The target was a flavin reductase like domain-containing protein from a Planctomycetaceae bacterium, and the binder was a 124-residue nanobody. All structures and binding outcomes here were computed, and none came from an experiment.

Target sequence: MPIDHEPIDRVFKMTDREVWIVTAGHPARRGGLLATWVMQASIDRQSPVVLVGIAPNHFTRELVDETGAFAAHLLRPDQIDLAIKFALFSGRQMDKLAGLDLSEKETGSPVIHDTLCWLDCRVFARLDAGDRVFFWADVVRGEKRDDSRPLTEWQVMSHADDQTRAQLLADRQSDVKQQRPKGRAWRDNLPVFLTP

Starting nanobody: EVQLVESGGGLVQPGGSLRLSCAASGRTDGDNPMGWYRQAPGKGRELVAGIYGSGIPYGYADSVKGRFTISRDNAKNTLYLQMNSLRPEDTAVYYCAFFAPDPSVYGFGFDFYWGQGTLVTVSS

In silico complex, binder last:
């Protein structure tokens, strides 16, 4: 059955999402990326949980697997350049955290102090879903540092110059090509415990 | 394809007002985000204001907050910029932008469509 994509595309374009910087690793081997697939995944206040989806080909996914932890940050609206830095470049090729005011909290994950807020997170569950690896993590520490509203995807895209927008598109197209066969293979071979 | 035609620019004295319009045609029956950008001589193009398909603004440049208002009329496929209390530093070519999805990806994989621009000159 062919899918009529245009109405679906309209639904996905209606929403604007906060952008997060997800960081992982330790001082000798660290990185991060800009993400929008960070979700509060619990309602029980005694057990705060977040879910993050990270593409398997991204360096940050490898770091989260190595350490079992990450930090997640919301950005202020005036931090567009920081967001673009984490959206564009692979941590394999540069230390994106260099020069930032960092600390380690409970998990050892690098926390960027000059952000709207941060959550220090310890992974307790993982699912490789082909085109994404999903991590459930306990939030073990957190701090809100500013009262502003979070920076959003649309604000980042609107302030990016033409070259940056073209590169973001090219990177996403490359990701789709790399990830599509993994997603298809996962769907074709779903583990029995994921079926009714 | 999308076509965008700006109008409403001109010469105005400091403190004056102008209203820019951008008529959109082609594949514009969506509620795509739109924006106004400007380019002063010798400078890059910068965002002035952005607006969601819903008509809710999402960003104004600090230099225009409180003076400029972005709006849209989806029934007419038209984007507006009301510019009040104009200053000489607002002198620029103003461009309308329409953000169309690239059909190969979801998310930030959008093409931008641009109008030809309309010149606003603020001088006494």
């Amino acid at each position: 059955m062919p899918i009529d994509h245009e109405p679906i595309d309209r639904v996905f374009k209606m929403t604007d999402r906060e952008v997060w910087i997800v960081t992982a690793g330790h001082p000798a081997r660290r990185g991060g990326l800009l993400a929008t697939w960070v979700m509060q995944a619990s309602i029980d206040r005694q057990s705060p949980v977040v879910l993050v989806g990270i593409a398997p080909n991204h360096f940050t996914r490898e770091l989260v697997d190595e350490t079992g932890a990450f930090a997640a940050h919301l950005l202020r609206p005036d931090q567009i350049d920081l967001a673009i830095k984490f959206a564009l470049f692979s941590g394999r090729q540069m230390d994106k955290l260099a020069g930032l005011d960092l600390s380690e909290k409970e998990t050892g994950s690098p926390v960027i102090h000059d952000t709207l807020c941060w959550l220090d997170c310890r992974v307790f569950a993982r699912l490789d879903a082909g085109d994404r690896v999903f991590f459930w993590a306990d939030v073990v520490r957190g701090e809100k540092r500013d009262d502003s509203r979070p920076l959003t995807e649309w604000q980042v895209m609107s302030h990016a110059d033409d070259q940056t927008r073209a590169q973001l598109l090219a990177d996403r197209q490359s990701d789709v090509k790399q990830q599509r066969p993994k997603g298809r293979a996962w769907r074709d071979n779903l583990p029995v415990f994921l079926t009714p | 394809e999308v076509q965008l035609v700006e109008s409403g620019g001109g010469l105005v004295q400091p403190g004056g007002s102008l209203r820019l319009s951008c008529a959109a045609s082609g594949r514009t029956d969506g509620d795509n985000p739109m924006g106004w950008y400007r380019q002063a001589p010798g400078k890059g193009r910068e965002l002035v204001a952005g607006i969601y398909g819903s008509g809710i603004p999402y960003g104004y440049a600090d230099s225009v907050k409180g003076r400029f208002t972005i709006s849209r009329d989806n029934a007419k496929n038209t984007l507006y910029l009301q510019m009040n209390s104009l200053r000489p530093e607002d002198t620029a070519v103003y461009y309308c932008a329409f953000f169309a999805p690239d059909p190969s990806v979801y998310g930030f994989g959008f093409d931008f469509y641009w109008g030809q621009g309309t010149l606003v000159t603020v001088s006494s």

Numbering runs sequentially along each chain, not by an antibody scheme. The starting design sat mainly against helices of the target. Binder residues P33 (CDR1), Y52 and Y58 (CDR2), and F99 and F110 (CDR3) gathered around the target's W154. CDR1 also met target R10 and K13, framework residues Y37 and L47 lay against target S158, and CDR3 ran along the target from R165 to V176. Each variant was built on the best design so far, called the reference.

## Variant 1: positions 101, 105 and 106

When CDR3 took the swaps P to A at position 101, V to I at 105 and Y to R at 106, the complex was predicted to be much weaker. In the reference, P101 had rested on target K13, V105 on R172, Q173 and V176, and Y106 on D9 and F12, with a hydrogen bond to D9. The variant could not be placed reliably, and no single swap could be blamed.

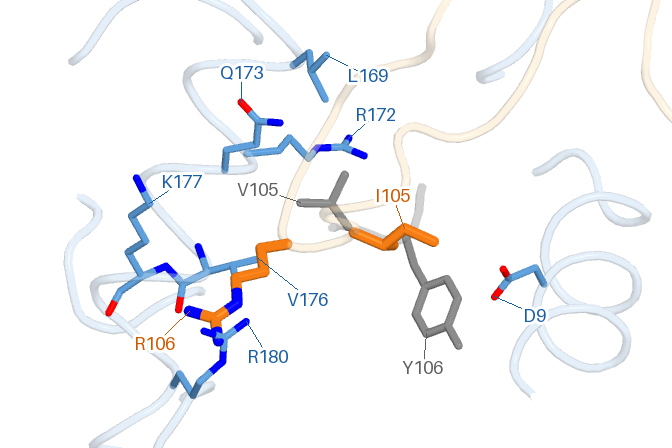
Y106R and V105I laid onto the reference pose near target D9, R172, Q173 and V176, with old side chains gray, new ones orange and target residues blue. Dashes in these pictures mark polar contacts in a single prediction; only those that persist from model to model count as bonds in the text.

## Variant 2: positions 53, 106 and 110

With G to Q at position 53, Y to D at 106 and F to I at 110, affinity was estimated to be far lower than the reference's. G53, in CDR2, had made no lasting contact. An aspartate at 106 might have repelled target D9, and isoleucine would have removed an aromatic ring from target W154, but no dependable pose emerged to check either idea.

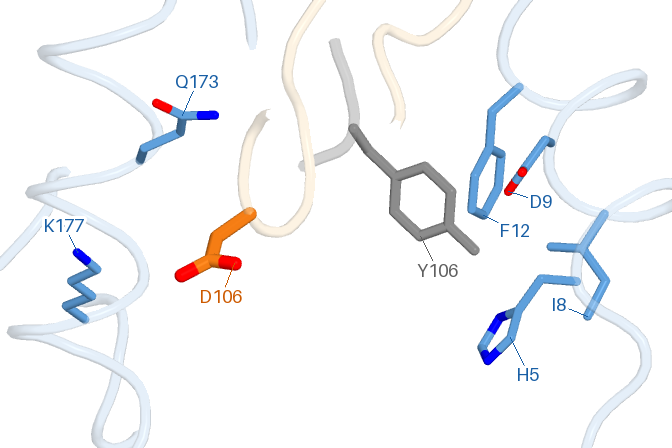
Y106D laid onto the reference pose near target D9 and F12.

## Variant 3: position 108

Swapping F to D at position 108 likely made the nanobody a much looser binder. This CDR3 phenylalanine had lain against target E153, M157 and R172. Although the variant's pose was uncertain, trading a large nonpolar ring for a small negative charge beside E153 plausibly cost packing and added repulsion.

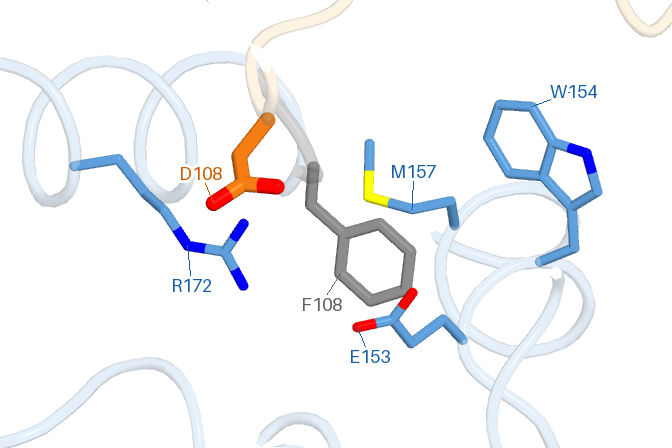
F108D laid onto the reference pose among target E153, W154, M157 and R172.

## Variant 4: positions 30, 102 and 106

When G to A at position 30, D to G at 102 and Y to W at 106 were introduced, the modelled complex was weaker. G30, in CDR1, had no steady partner, while D102 had touched target L169. Tryptophan kept position 106 aromatic but lacked the hydroxyl of tyrosine. Without a trustworthy pose, the cause stayed open.

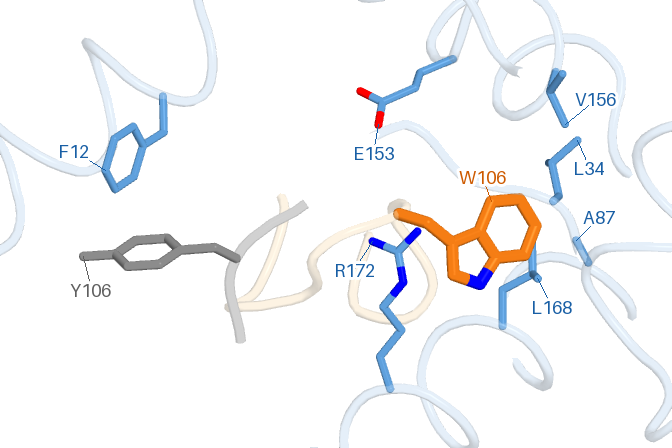
Y106W laid onto the reference pose near target F12, L34, E153 and R172.

## Variant 5: positions 31, 109 and 112

The variant with D to G at position 31, G to A at 109 and F to A at 112 had a lower estimated affinity than the reference. D31 had only grazed target R10, and G109 had brushed L169 and R172. F112 had leaned on target R165, which alanine would struggle to reach. That was only one possible cause, and the binding mode was unresolved.

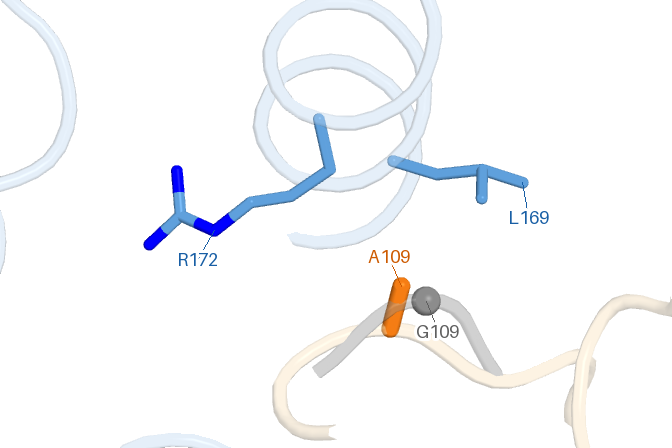
G109A beside target L169 and R172.

## Variant 6: positions 30, 104 and 106

Swapping G to S at position 30, S to D at 104 and Y to E at 106 was predicted to loosen binding greatly. S104 had hydrogen-bonded to target Q173, and Y106 to target D9. The swaps put extra negative charge on a loop near that aspartate, which may have been unfavorable, though no reliable pose was found.

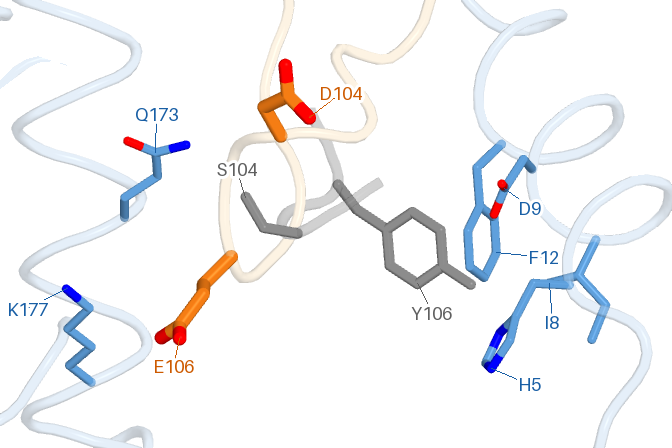
Y106E and S104D laid onto the reference pose near target D9, F12 and Q173.

## Variant 7: position 101

When P to L at position 101 was introduced, the predicted complex was about as tight as before. Leucine kept the proline's contact with target K13 and also reached D9. Binder D31 gained a salt bridge to target R10 and F108 met target L168, while N32 lost its hydrogen bond to target K13. The site seemed to accept either nonpolar side chain, and the reference stayed.

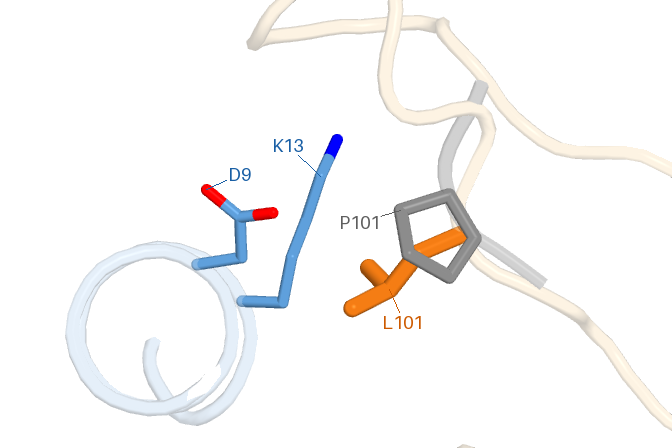
P101L beside target D9 and K13.

## Variant 8: position 33

With P to G at position 33, affinity was estimated to be far higher than the reference's. The CDR1 proline had pressed against target W154, which glycine hardly reached. Binder D31 gained a salt bridge to target R10, and Y58 lost its backbone hydrogen bond to target Q155.

These contacts did not explain the gain well, since the same salt bridge had appeared in variant 7 without benefit. Glycine may have relieved crowding at W154 or let the loop settle differently. This variant became the reference.

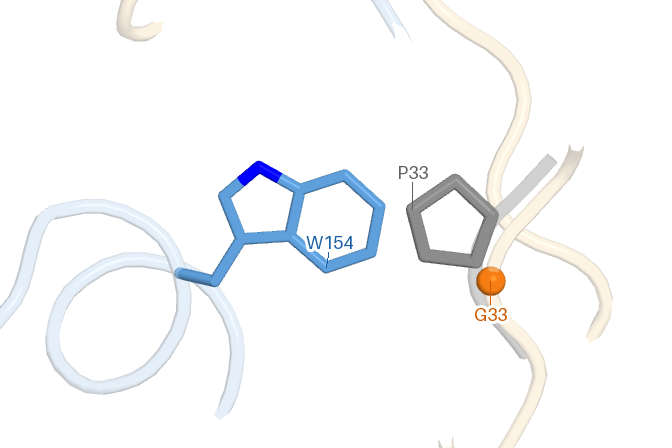
P33G beside target W154.

## Variant 9: position 103

Swapping P to G at position 103 likely left binding neither tighter nor looser. Neither residue held a steady contact from this spot in CDR3, although binder F110 lost its contact with target M157. Extra backbone freedom brought no apparent benefit here, and proline was retained.

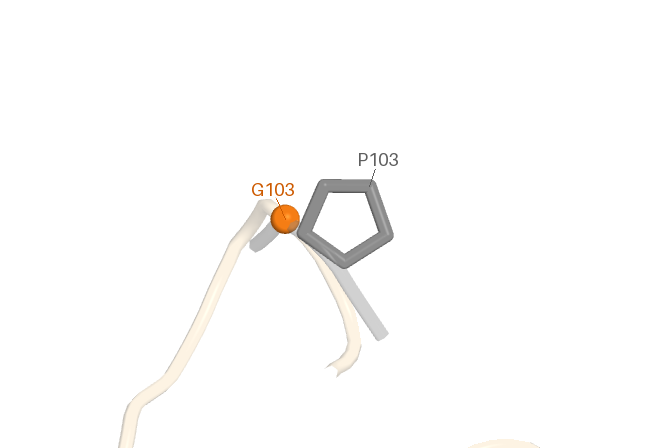
P103G, with no target residue close enough to be drawn.

## Variant 10: positions 32, 52 and 110

When N to E at position 32, Y to H at 52 and F to L at 110 were introduced, the complex was predicted to be weaker. N32 had touched and hydrogen-bonded to target K13, whereas glutamate found no lasting partner despite its complementary charge. H52 kept the hydrogen bond to target D16 and the packing on D16 and W154, and L110 still met W154 and M157. The lost K13 contact or the smaller side chains around W154 could have been responsible.

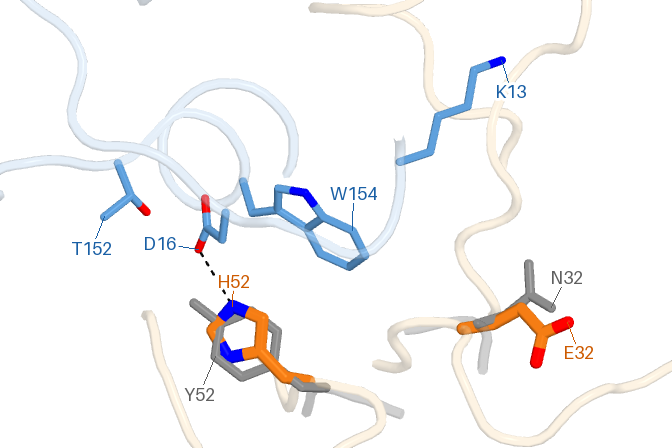
Y52H and N32E near target K13, D16 and W154.

## Variant 11: positions 100, 106 and 111

The variant with A to Y at position 100, Y to N at 106 and D to Y at 111 had a far higher estimated affinity than the reference. A100 and D111 had made no steady contacts. Now Y100 lay against target K13, and Y111 rested on L169 and hydrogen-bonded to Q173. Tyrosine suits such surfaces, offering a ring for packing and a hydroxyl for polar partners. N106 touched target W37 in place of D9 and F12, so tyrosine was evidently not essential there.

Elsewhere, binder D29 gained a backbone hydrogen bond to target R10, Y37 a hydrogen bond to target R165, and R45 a salt bridge to target D162. Binder N32 let go of K13, and S104 lost its bond to Q173. No swap could be credited alone, and all three were carried into the new reference.

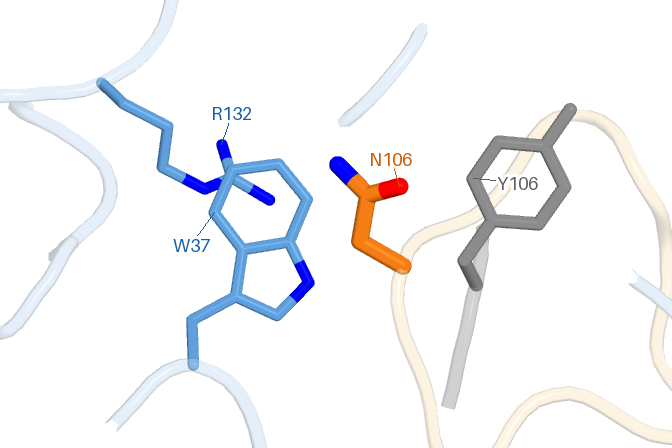
Y106N near target W37 and R132, with the old binder laid onto the new pose.

## Variant 12: position 99

Swapping F to E at position 99 likely made the nanobody a far looser binder. The phenylalanine had sat against target W154, and the variant had no convincing pose. A charged carboxylate was probably a poor substitute for an aromatic ring in this nonpolar cluster.

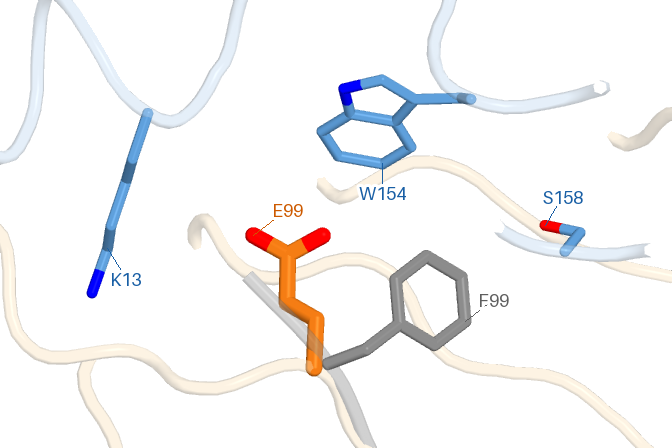
F99E laid onto the reference pose near target K13, W154 and S158.

## Variant 13: positions 33, 104 and 108

When G to M at position 33, S to G at 104 and F to P at 108 were introduced, the modelled complex was much weaker. S104 had only skimmed target V176. F108, however, had been nestled among target V19, L34, A35, T36, E153 and M157, with a backbone hydrogen bond to E153. Proline lacks both an aromatic ring and a backbone NH, and methionine may have crowded target W154. With the pose uncertain, both explanations remained inferences.

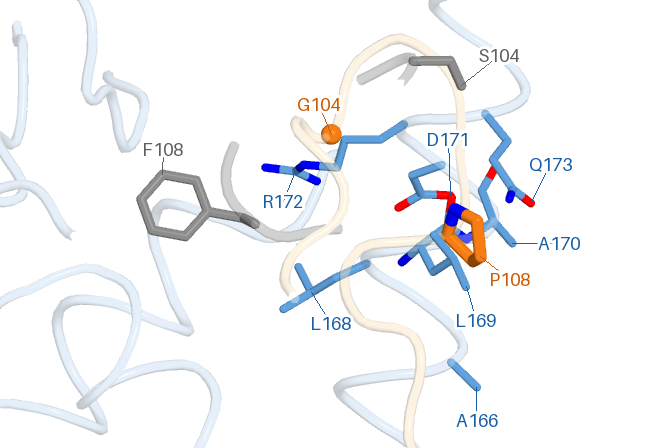
F108P and S104G laid onto the reference pose near target L168, L169, R172 and Q173.

## Variant 14: position 31

With D to T at position 31, affinity was estimated to be close to the reference's. Aspartate had touched target R10 and K13 and formed a salt bridge with R10. Threonine lay against R10 and M14 instead, and binder D29 lost its backbone hydrogen bond to R10. The salt bridge appeared dispensable, but the swap offered no gain and was not kept.

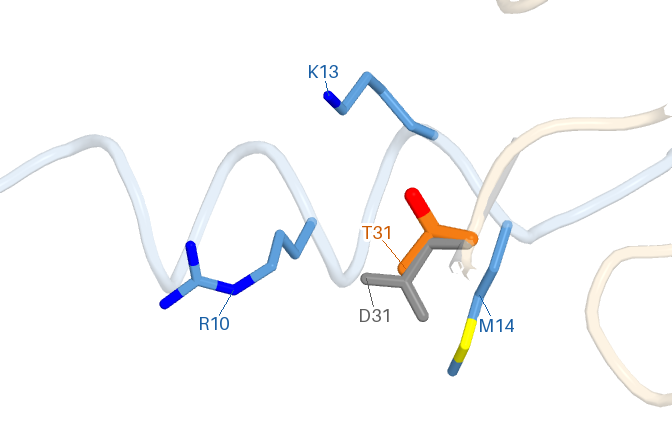
D31T beside target R10, K13 and M14.

## Variant 15: position 112

Swapping F to Y at position 112 was predicted to make the binder neither tighter nor looser. The ring still leaned on target R165 and gained a hydrogen bond to target S158. That bond may only have repaid the cost of taking a hydroxyl out of water. Phenylalanine stayed.

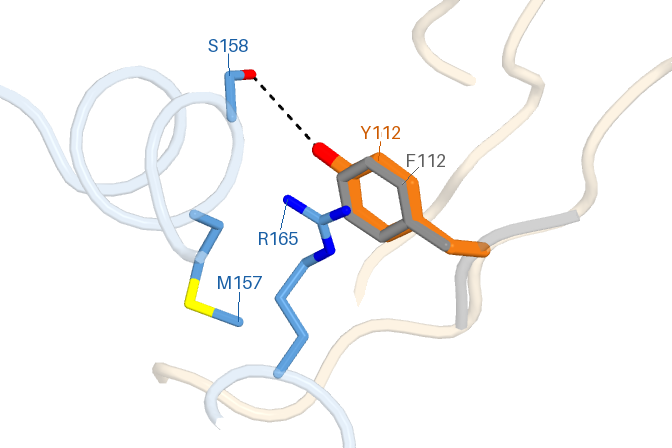
F112Y beside target M157, S158 and R165.

## Variant 16: positions 52, 102 and 103

When Y to R at position 52, D to L at 102 and P to R at 103 were introduced, the complex was predicted to be far weaker. R52 still touched target D16 and W154, with a salt bridge to D16 replacing the hydrogen bond. D102 had met target L169 and bonded to Q173, whereas leucine lay on R172. P103, which touched target D9 in this reference, gave way to an arginine that paired with E153 and hydrogen-bonded to F12, T15 and R172, but sat near the like-charged R17.

The pose shifted. Binder Y58 gained packing on target S158, but Y37 lost its bond to target R165, and V105 left Q173 and V176. The new polar contacts apparently could not offset the disruption.

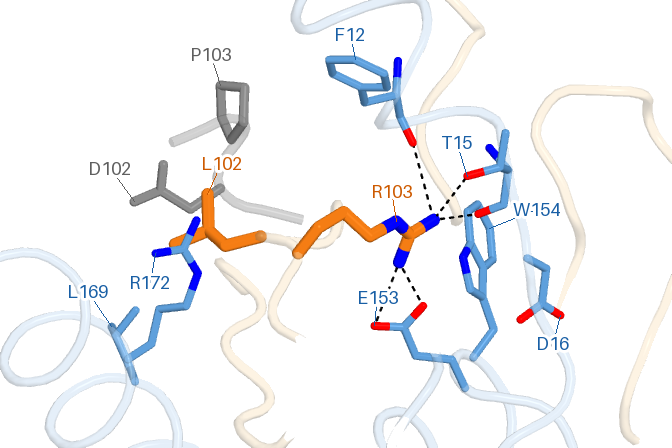
P103R and D102L near target F12, T15, E153, L169 and R172, with the old binder laid onto the new pose.

## The best design

Variant 11 was the best overall, carrying P to G at position 33, A to Y at 100, Y to N at 106 and D to Y at 111. It was predicted to bind far more tightly than the start, with a confidently modelled interface.

Final nanobody: EVQLVESGGGLVQPGGSLRLSCAASGRTDGDNGMGWYRQAPGKGRELVAGIYGSGIPYGYADSVKGRFTISRDNAKNTLYLQMNSLRPEDTAVYYCAFFYPDPSVNGFGFYFYWGQGTLVTVSS

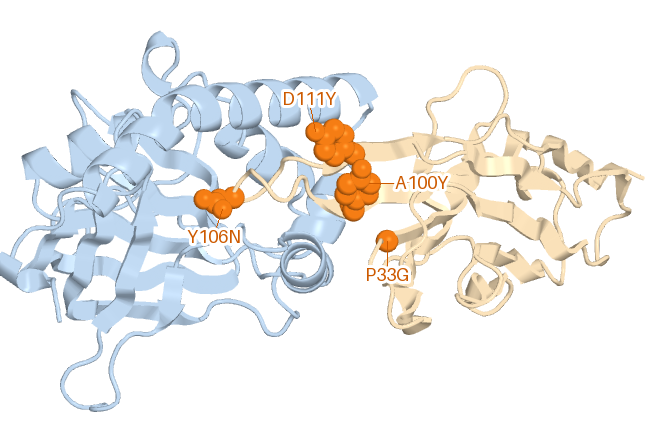
The whole final complex, with the target pale blue, the binder pale orange and the side chains that differ from the start as orange spheres.

## What this target wants from a binder

The predictions favored an aromatic core, with binder Y52, Y58, F99 and F110 around target W154, and F108 tucked between target L34 and M157. Single swaps supported the phenylalanines at 99 and 108, and a glycine at 33 beside this core. Tyrosines at 100 and 111, against target K13, L169 and Q173, were favored as a set with asparagine at 106.

Around the core, the modelled interface paired binder D29 and D31 with target R10 and K13, framework Y37 and R45 with target S158, R165 and D162, and V105 with the helix bearing target V176. Positions 31, 101, 103 and 112 each tolerated the single swap tried.

The predictions argued against acidic residues at 99 or 108. Charged residues at 106, smaller side chains at 110 and replacements for Y52 also fared poorly, though only in combination with other swaps. An added salt bridge or hydrogen bond was not by itself a sign of tighter predicted binding.